Recognition of a DUF6894 family protein by a nanobody

Target, a DUF6894 family protein from an unclassified Microvirga, possibly a single domain: MLYFFHVQLKEDVVCDTSGVELPDIESARSIALQSARELVAEAVRLGRDTDFEAILVADVHGSPIIHVAAGDVVPNSLRHQTRSPALL

Starting nanobody: EVKLVESGGGLVQPGGSLRLSCAASGSISLLRGIGWYRQTPGKQRDLVADIIFGTIINYGDSVKGRFTISRDNTKNTVYLQMNSLKPEDTAVYYCYGRSYYNPEYWGQGTQVTVSS

In silico complex, binder last:
Amino acid sequence: MLYFFHVQLKEDVVCDTSGVELPDIESARSIALQSARELVAEAVRLGRDTDFEAILVADVHGSPIIHVAAGDVVPNSLRHQTRSPALL
Amino acid sequence: EVKLVESGGGLVQPGGSLRLSCAASGSISLLRGIGWYRQTPGKQRDLVADIIFGTIINYGDSVKGRFTISRDNTKNTVYLQMNSLKPEDTAVYYCYGRSYYNPEYWGQGTQVTVSS
Repeated sequence: MLYFFHVQLKEDVVCDTSGVELPDIESARSIALQSARELVAEAVRLGRDTDFEAILVADVHGSPIIHVAAGDVVPNSLRHQTRSPALL
Repeated sequence: EVKLVESGGGLVQPGGSLRLSCAASGSISLLRGIGWYRQTPGKQRDLVADIIFGTIINYGDSVKGRFTISRDNTKNTVYLQMNSLKPEDTAVYYCYGRSYYNPEYWGQGTQVTVSS
């Protein structure tokens, strides 16, 4: 099946106009997760904020079928314990 | 910003082989896709091969079974191994990358000529 991987930003969406042929929806979910991890990891590596908010997967009809938010790929323990780096 | 630089083009006899390289100046993990297009004069650029999301490989119909795309993330380099070359493979070969964030990147191209 053909799946489209859009990138949701704070004020824009980068649309995938080509799509990619995948055997099933779980393959699409795995790729969406991997893509979100790569984009979040790069923002962390650079120490900078990012406009990246989510990977949106759509079918050939444009119907949204998967949403992977940037926060979904950050381990829960890291989301709840952020402090100033002054006294570590 | 990613900068793409091709190398490895040249003149080869039919049935011969060439290996093209594309060196990227930035991290190729930020590219949702990277690969090769080719163009003959007066025609549109055609997909030769690409790697999408680091794992999915696509080939143009005319090159399946003869060409192999691969990448080396530690060198930020993508390769195209071209075997069993035919005169119809004569073209300018471009490295191409597409960012997750929008921009497309094109190399300057390398000439491949297959002639007896």

The site on the target combined helical residues (I31, S35, E38, L39, E42), strand residues (F5, V7, L9, V14, V20, L22) and loop residues (C15, D16, F52). It was largely hydrophobic, with several acidic side chains. Residues are numbered sequentially along each chain, without an antibody scheme. All structures and binding changes were computed by modelling each variant's interface; none was measured. Each mutant was made from the best binder so far, called the working design.

1. Y100I replaced a CDR3 tyrosine that lay against target V7, S35 and L39 and hydrogen-bonded to S35. Applied to the starting nanobody, it was predicted to disfavor binding strongly. No reliable pose emerged, suggesting that a short, branched side chain could not replace the ring's reach and hydrogen bond.

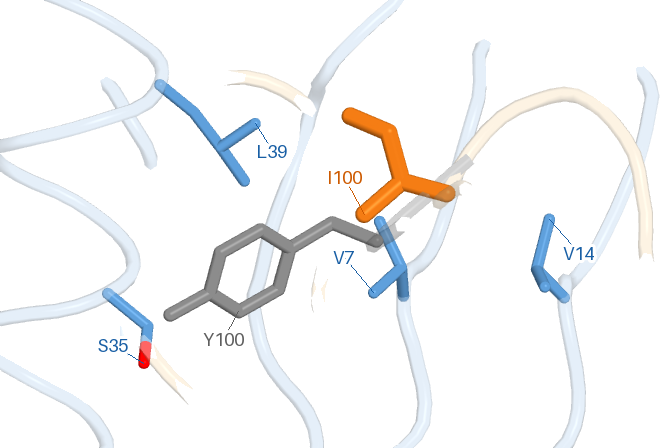
Y100I near target V7, V14, S35 and L39, with the old side chain gray, the new one orange and the target's residues blue. Here and below, any dashes link polar atoms that lie close in one sampled model; the text follows the consensus of the predictions, so the two can differ.

2. F53V/Y100H changed that tyrosine and the CDR2 phenylalanine resting on target F5, V20 and I31. With both in place, predicted engagement was far worse. The binder could not be placed with confidence; shrinking both rings probably sacrificed too much hydrophobic surface.

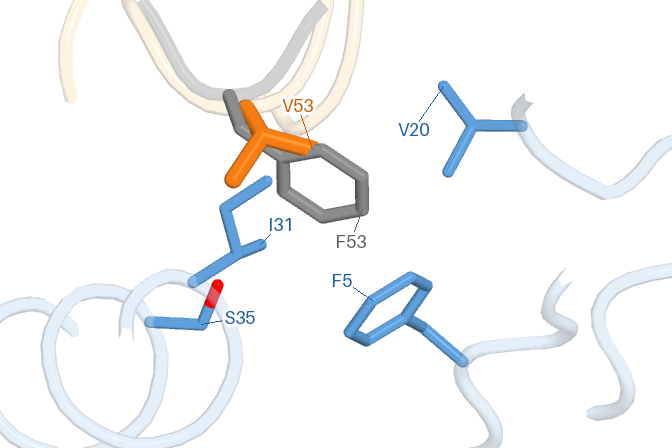
F53V, overlaid on the earlier pose, near target F5, V20, I31 and S35.

3. F53Y/R98K/Y100V/Y101H altered the same two rings, CDR3's R98, which had no steady contact, and Y101, which touched target L9, L39 and F52. The predicted effect was highly detrimental. No dependable complex formed in the model, and the blame could not be divided. The starting design remained in place.

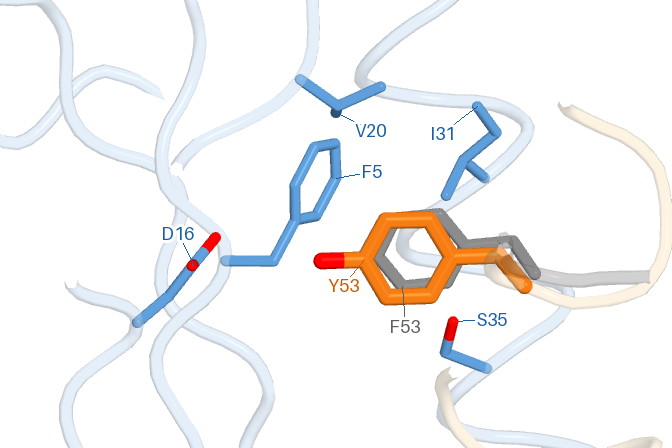
F53Y, overlaid on the earlier pose, near target F5, D16, V20 and I31.

4. R98K alone exchanged the noncontacting CDR3 arginine for another cation. The change seemed to help predicted binding, and this became the working design. Lysine made no steady contact either, while binder R32 lost its packing against target D16 but kept their salt bridge. The contacts did not explain the gain.

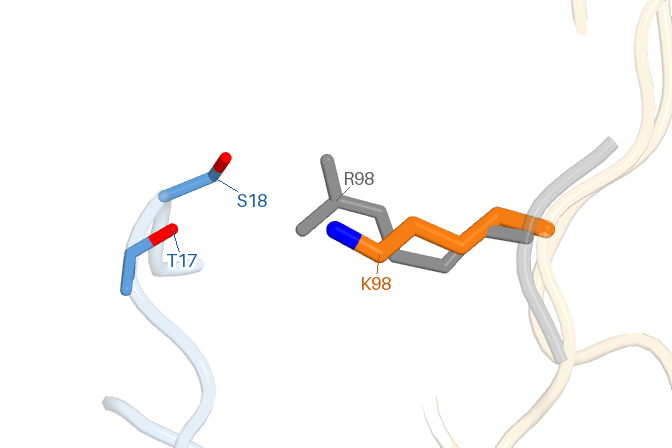
R98K near target T17 and S18.

5. T55V/I56V changed two CDR2 residues: T55 had no steady partner, and I56 now touched target I31. Carrying both, the binder was predicted to bind about as well as the working design. V55 met target I31 and V56 met V20, perhaps just redistributing hydrophobic contact. The pair was not kept.

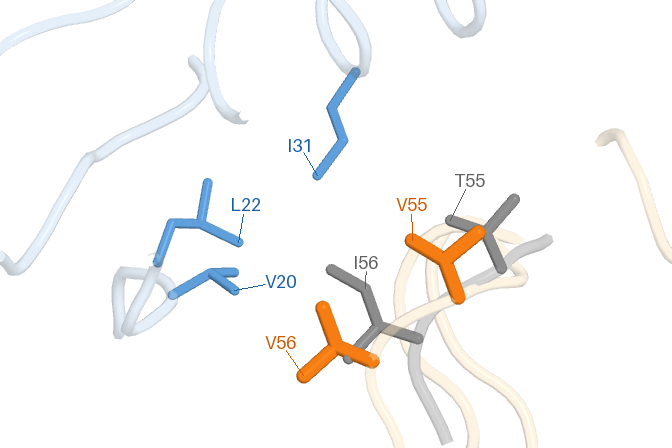
I56V and T55V near target V20, L22 and I31.

6. S29N/R32T/Y100I/N102F replaced CDR1's S29, which grazed target E38, E42 and R45, and R32, the salt-bridge partner of target D16, along with Y100 and its CDR3 neighbor N102, on target V14. The set likely disfavored complex formation, by a wide computed margin. The pose was uncertain, and Y100I, already damaging alone, may have sufficed.

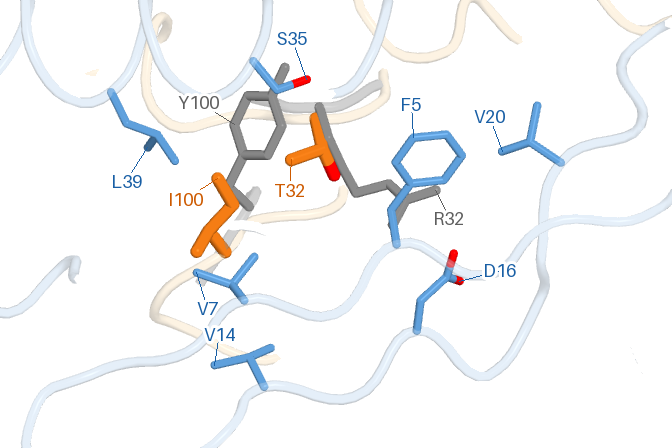
Y100I and R32T near target V7, D16, S35 and L39.

7. S27M/L30I/F53L/I56Y changed CDR1's S27, hydrogen-bonded to target E42, and L30, packed against it, plus F53 and I56, both on target I31. Applied to the working design, the swaps strongly disfavored predicted binding. M27 only brushed target E42 and L46, I30 stayed on E42, Y56 reached L22, and L53 kept I31 but lost F5 and V20. Binder Y101 also left target V7. New bonds from K98 to target D16 and S18 apparently could not offset these losses.

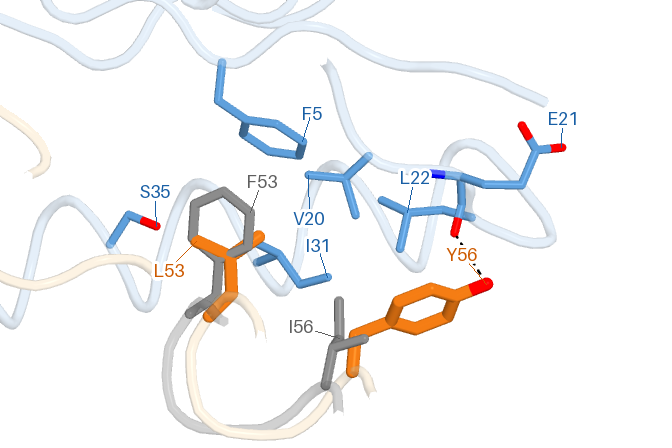
F53L and I56Y near target F5, V20, L22 and I31.

8. S27N/I56V/Y100F/N102T replaced the hydrogen-bond partners of target E42 and S35, and residues touching target I31 and V14. With these in place, the target was engaged less well in the model. F100 lay on target V7, S35 and L39, and V56 on V20, but both hydrogen bonds vanished and T102 had no steady contact. Binder R32 gained a hydrogen bond to the target's F5 backbone and packing on D16. A six-membered ring at 100 thus seemed able to preserve the pose, though the hydroxyl's worth was not isolated.

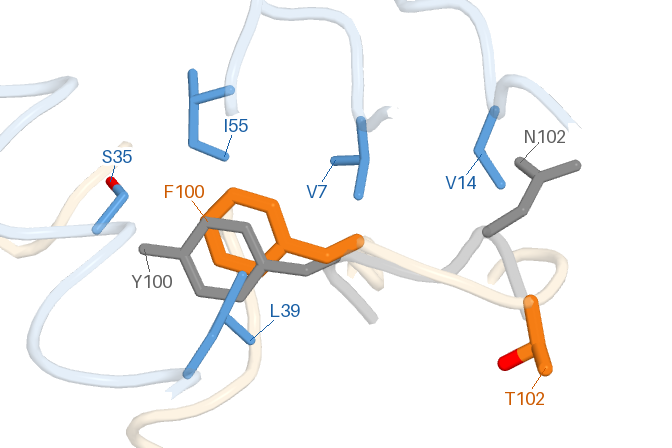
Y100F and N102T near target V7, V14, S35 and L39.

9. S29F/R32P/F53M/N102G changed the peripheral serine, the arginine paired with target D16, the ring on target F5, V20 and I31, and the asparagine on target V14. The computed effect was severely detrimental. No trustworthy pose remained; proline and glycine may have disturbed the loops, beyond the contacts removed.

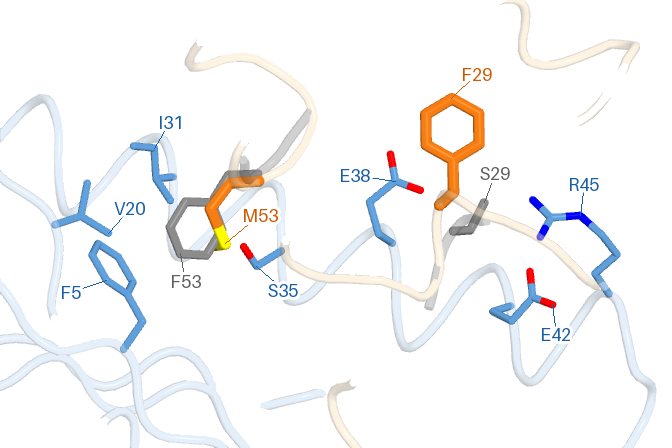
F53M and S29F, overlaid on the earlier pose, near target F5, V20, I31 and E38.

10. R32N alone replaced the arginine salt-bridged to target D16. The change seemed to hurt predicted binding greatly. The model found no convincing placement, implying that a short, neutral amide could not substitute for a long cation.

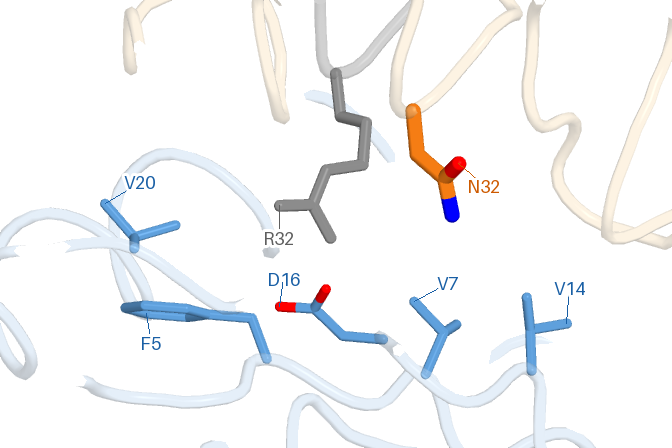
R32N near target F5, V7, V14, D16 and V20.

11. S27D/R32E/I56L/Y100F altered the binder's partners for target E42, D16, I31 and S35, respectively. Carrying them, the nanobody was expected to be a much weaker binder. Its pose was unresolved, plausibly because new carboxylates would face the target's acidic E42 and D16.

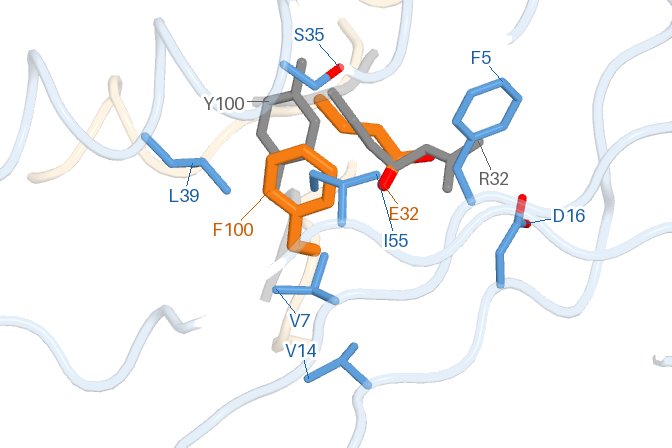
Y100F and R32E, overlaid on the earlier pose, near target V7, D16, S35 and L39.

12. S29R/Y101L changed the serine skirting target E38 and the tyrosine now covering target V7, L9 and L39. The pair likely disfavored complex formation, by the model's estimate. R29 formed a salt bridge with target E38, but L101 merely grazed V7, L9 and V14. Lost aromatic packing probably outweighed the added ion pair.

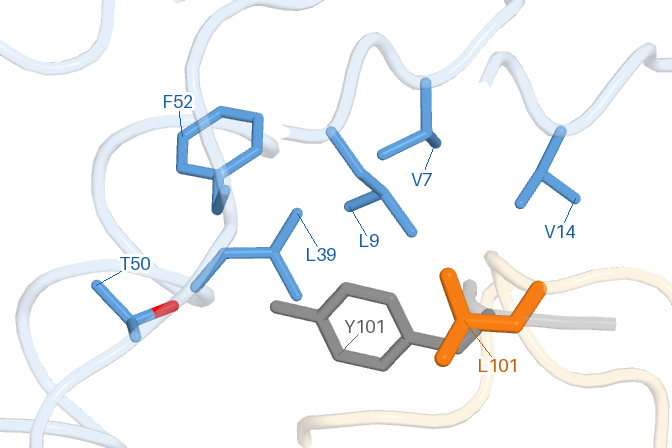
Y101L near target V7, L9, V14 and L39.

13. L30D/I56V/Y101W/N102F replaced residues resting on target E42, I31, the V7/L9/L39 patch and V14. Applied to the working design, they were predicted to disfavor binding heavily. No credible pose was obtained. Repulsion between D30 and target E42, or crowding by the larger CDR3 rings, could have contributed.

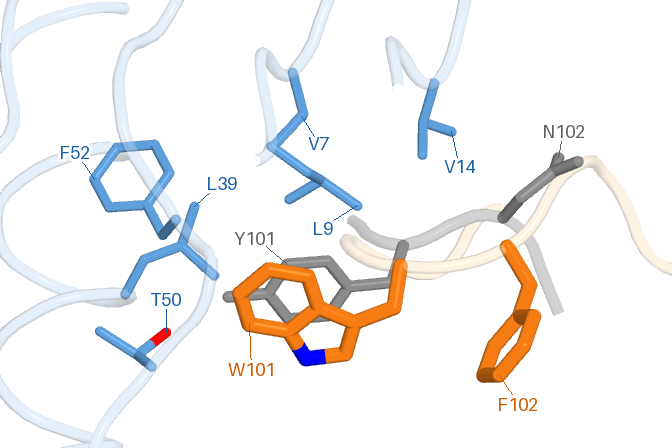
Y101W and N102F near target V7, L9, V14 and L39.

14. R32M/F53L/Y100T/Y101T replaced the partner of target D16 and the rings packed on the target's helix and strands. With these in place, modelled engagement was far poorer. The binder adopted a different pose: M32 and L53 moved onto target V7 and L39, T100 hydrogen-bonded to target T50 and the D51 backbone, and T101 met target R48. The original side chains had probably fixed the binder's orientation.

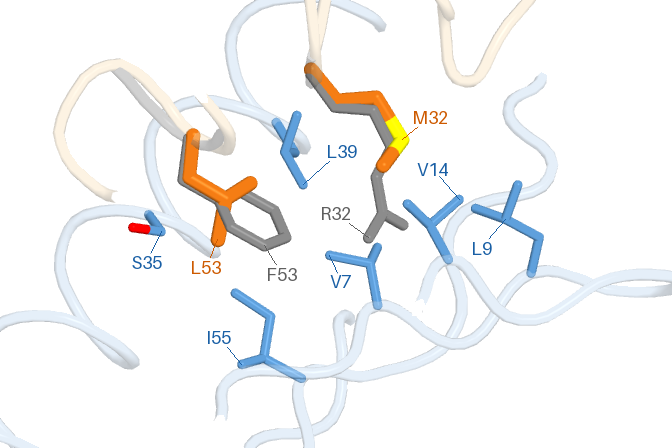
F53L and R32M, with the old binder overlaid on the new pose, near target V7, V14, S35 and L39.

15. T55V/P103D changed a CDR2 and a CDR3 residue, neither in steady contact with the target. The predicted effect was favorable, and both swaps joined R98K in the working design. V55 packed on target I31, while D103 found no steady partner. Binder I56 gained target L22, and N102 hydrogen-bonded to the target's C15 backbone. Added hydrophobic contact or a resettled CDR3 might explain the gain, but neither swap was tested alone.

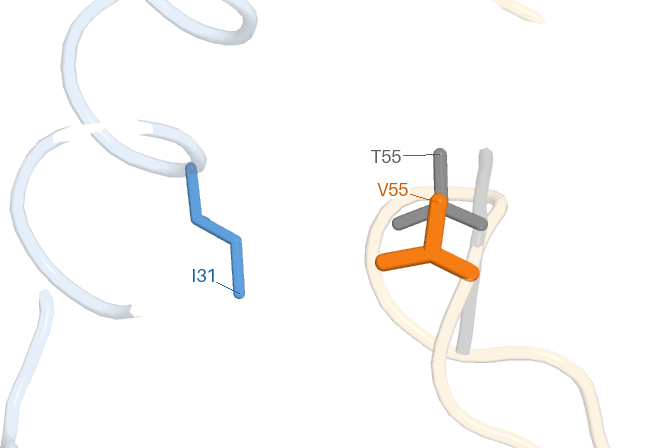
T55V near target I31.

16. S29K replaced a serine that, in the new working design, hydrogen-bonded to target E38. The change seemed to do little to predicted binding and was not retained. Lysine packed against E38 without a salt bridge, suggesting an even trade.

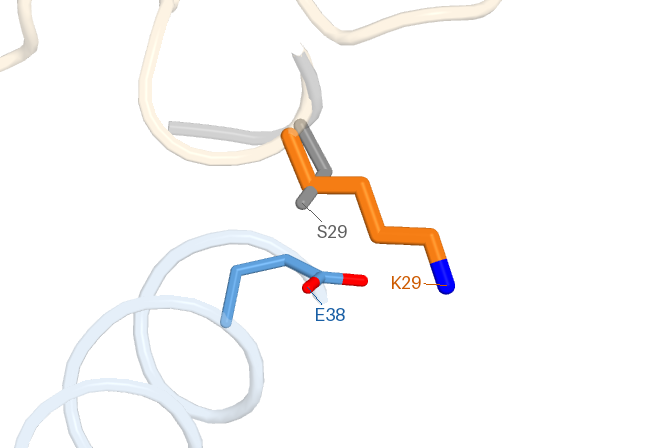
S29K near target E38.

17. S29N put an amide in place of the same hydrogen-bonding serine. Carrying it, the nanobody was probably no different a binder in the model, and the working design stood. N29 also packed on target E38, so the hydrogen bond appeared dispensable.

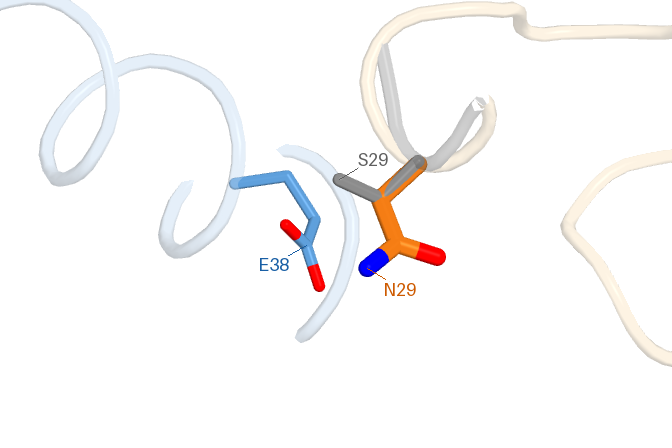
S29N near target E38.

18. S29N/G33V/I56V/I57T changed that serine, I56 on target V20 and L22, and the noncontacting G33 (CDR1) and I57 (CDR2). The set likely favored complex formation, according to the prediction, and was kept. N29 lay on target E38, V56 retained only V20, and binder I52 newly reached V20. V33 and T57 made no steady contact but may have adjusted the loops. Since S29N alone was neutral, the gain presumably involved the other swaps.

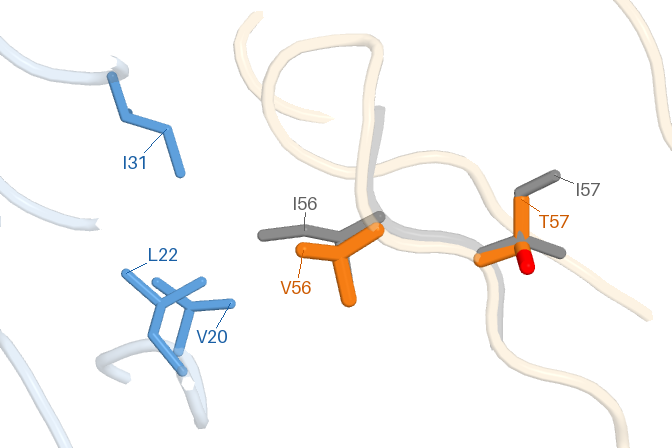
I56V and I57T near target V20, L22 and I31.

This last mutant was the best overall. It carried S29N/G33V/T55V/I56V/I57T/R98K/P103D and was predicted to bind far better than the starting nanobody, with a confidently modelled interface.

Final nanobody: EVKLVESGGGLVQPGGSLRLSCAASGSINLLRVIGWYRQTPGKQRDLVADIIFGVVTNYGDSVKGRFTISRDNTKNTVYLQMNSLKPEDTAVYYCYGKSYYNDEYWGQGTQVTVSS

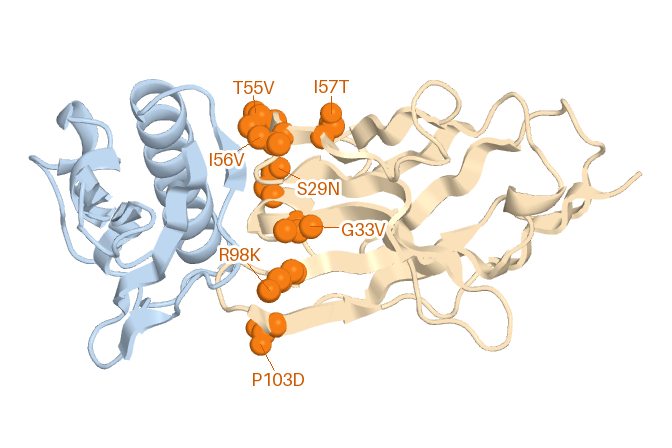
The final complex, with the target pale blue, the binder pale orange and side chains differing from the start as orange spheres.

The predictions favored a binder that kept a long cation, R32, opposite target D16, and tyrosine at 100 to hydrogen-bond with target S35 and pack on L39. Single swaps supported both positions. Evidence from combined swaps also favored F53 on target F5, V20 and I31, and Y101 on target V7, L9 and L39. Around these anchors, the best model placed aliphatic residues at binder 52, 55 and 56 against target V20 and I31, L30 against E42, and N102 against V14 and the C15 backbone. Position 29 accepted serine, lysine or asparagine, and lysine was preferred to arginine at 98.

The predictions argued against removing the charge at 32 or shrinking the aromatic anchors and, less certainly, against placing acids opposite target D16 and E42 or enlarging binder 101 and 102 together. They favored leaving the anchors intact and adjusting their neighbors, including residues that made no steady contact with the target.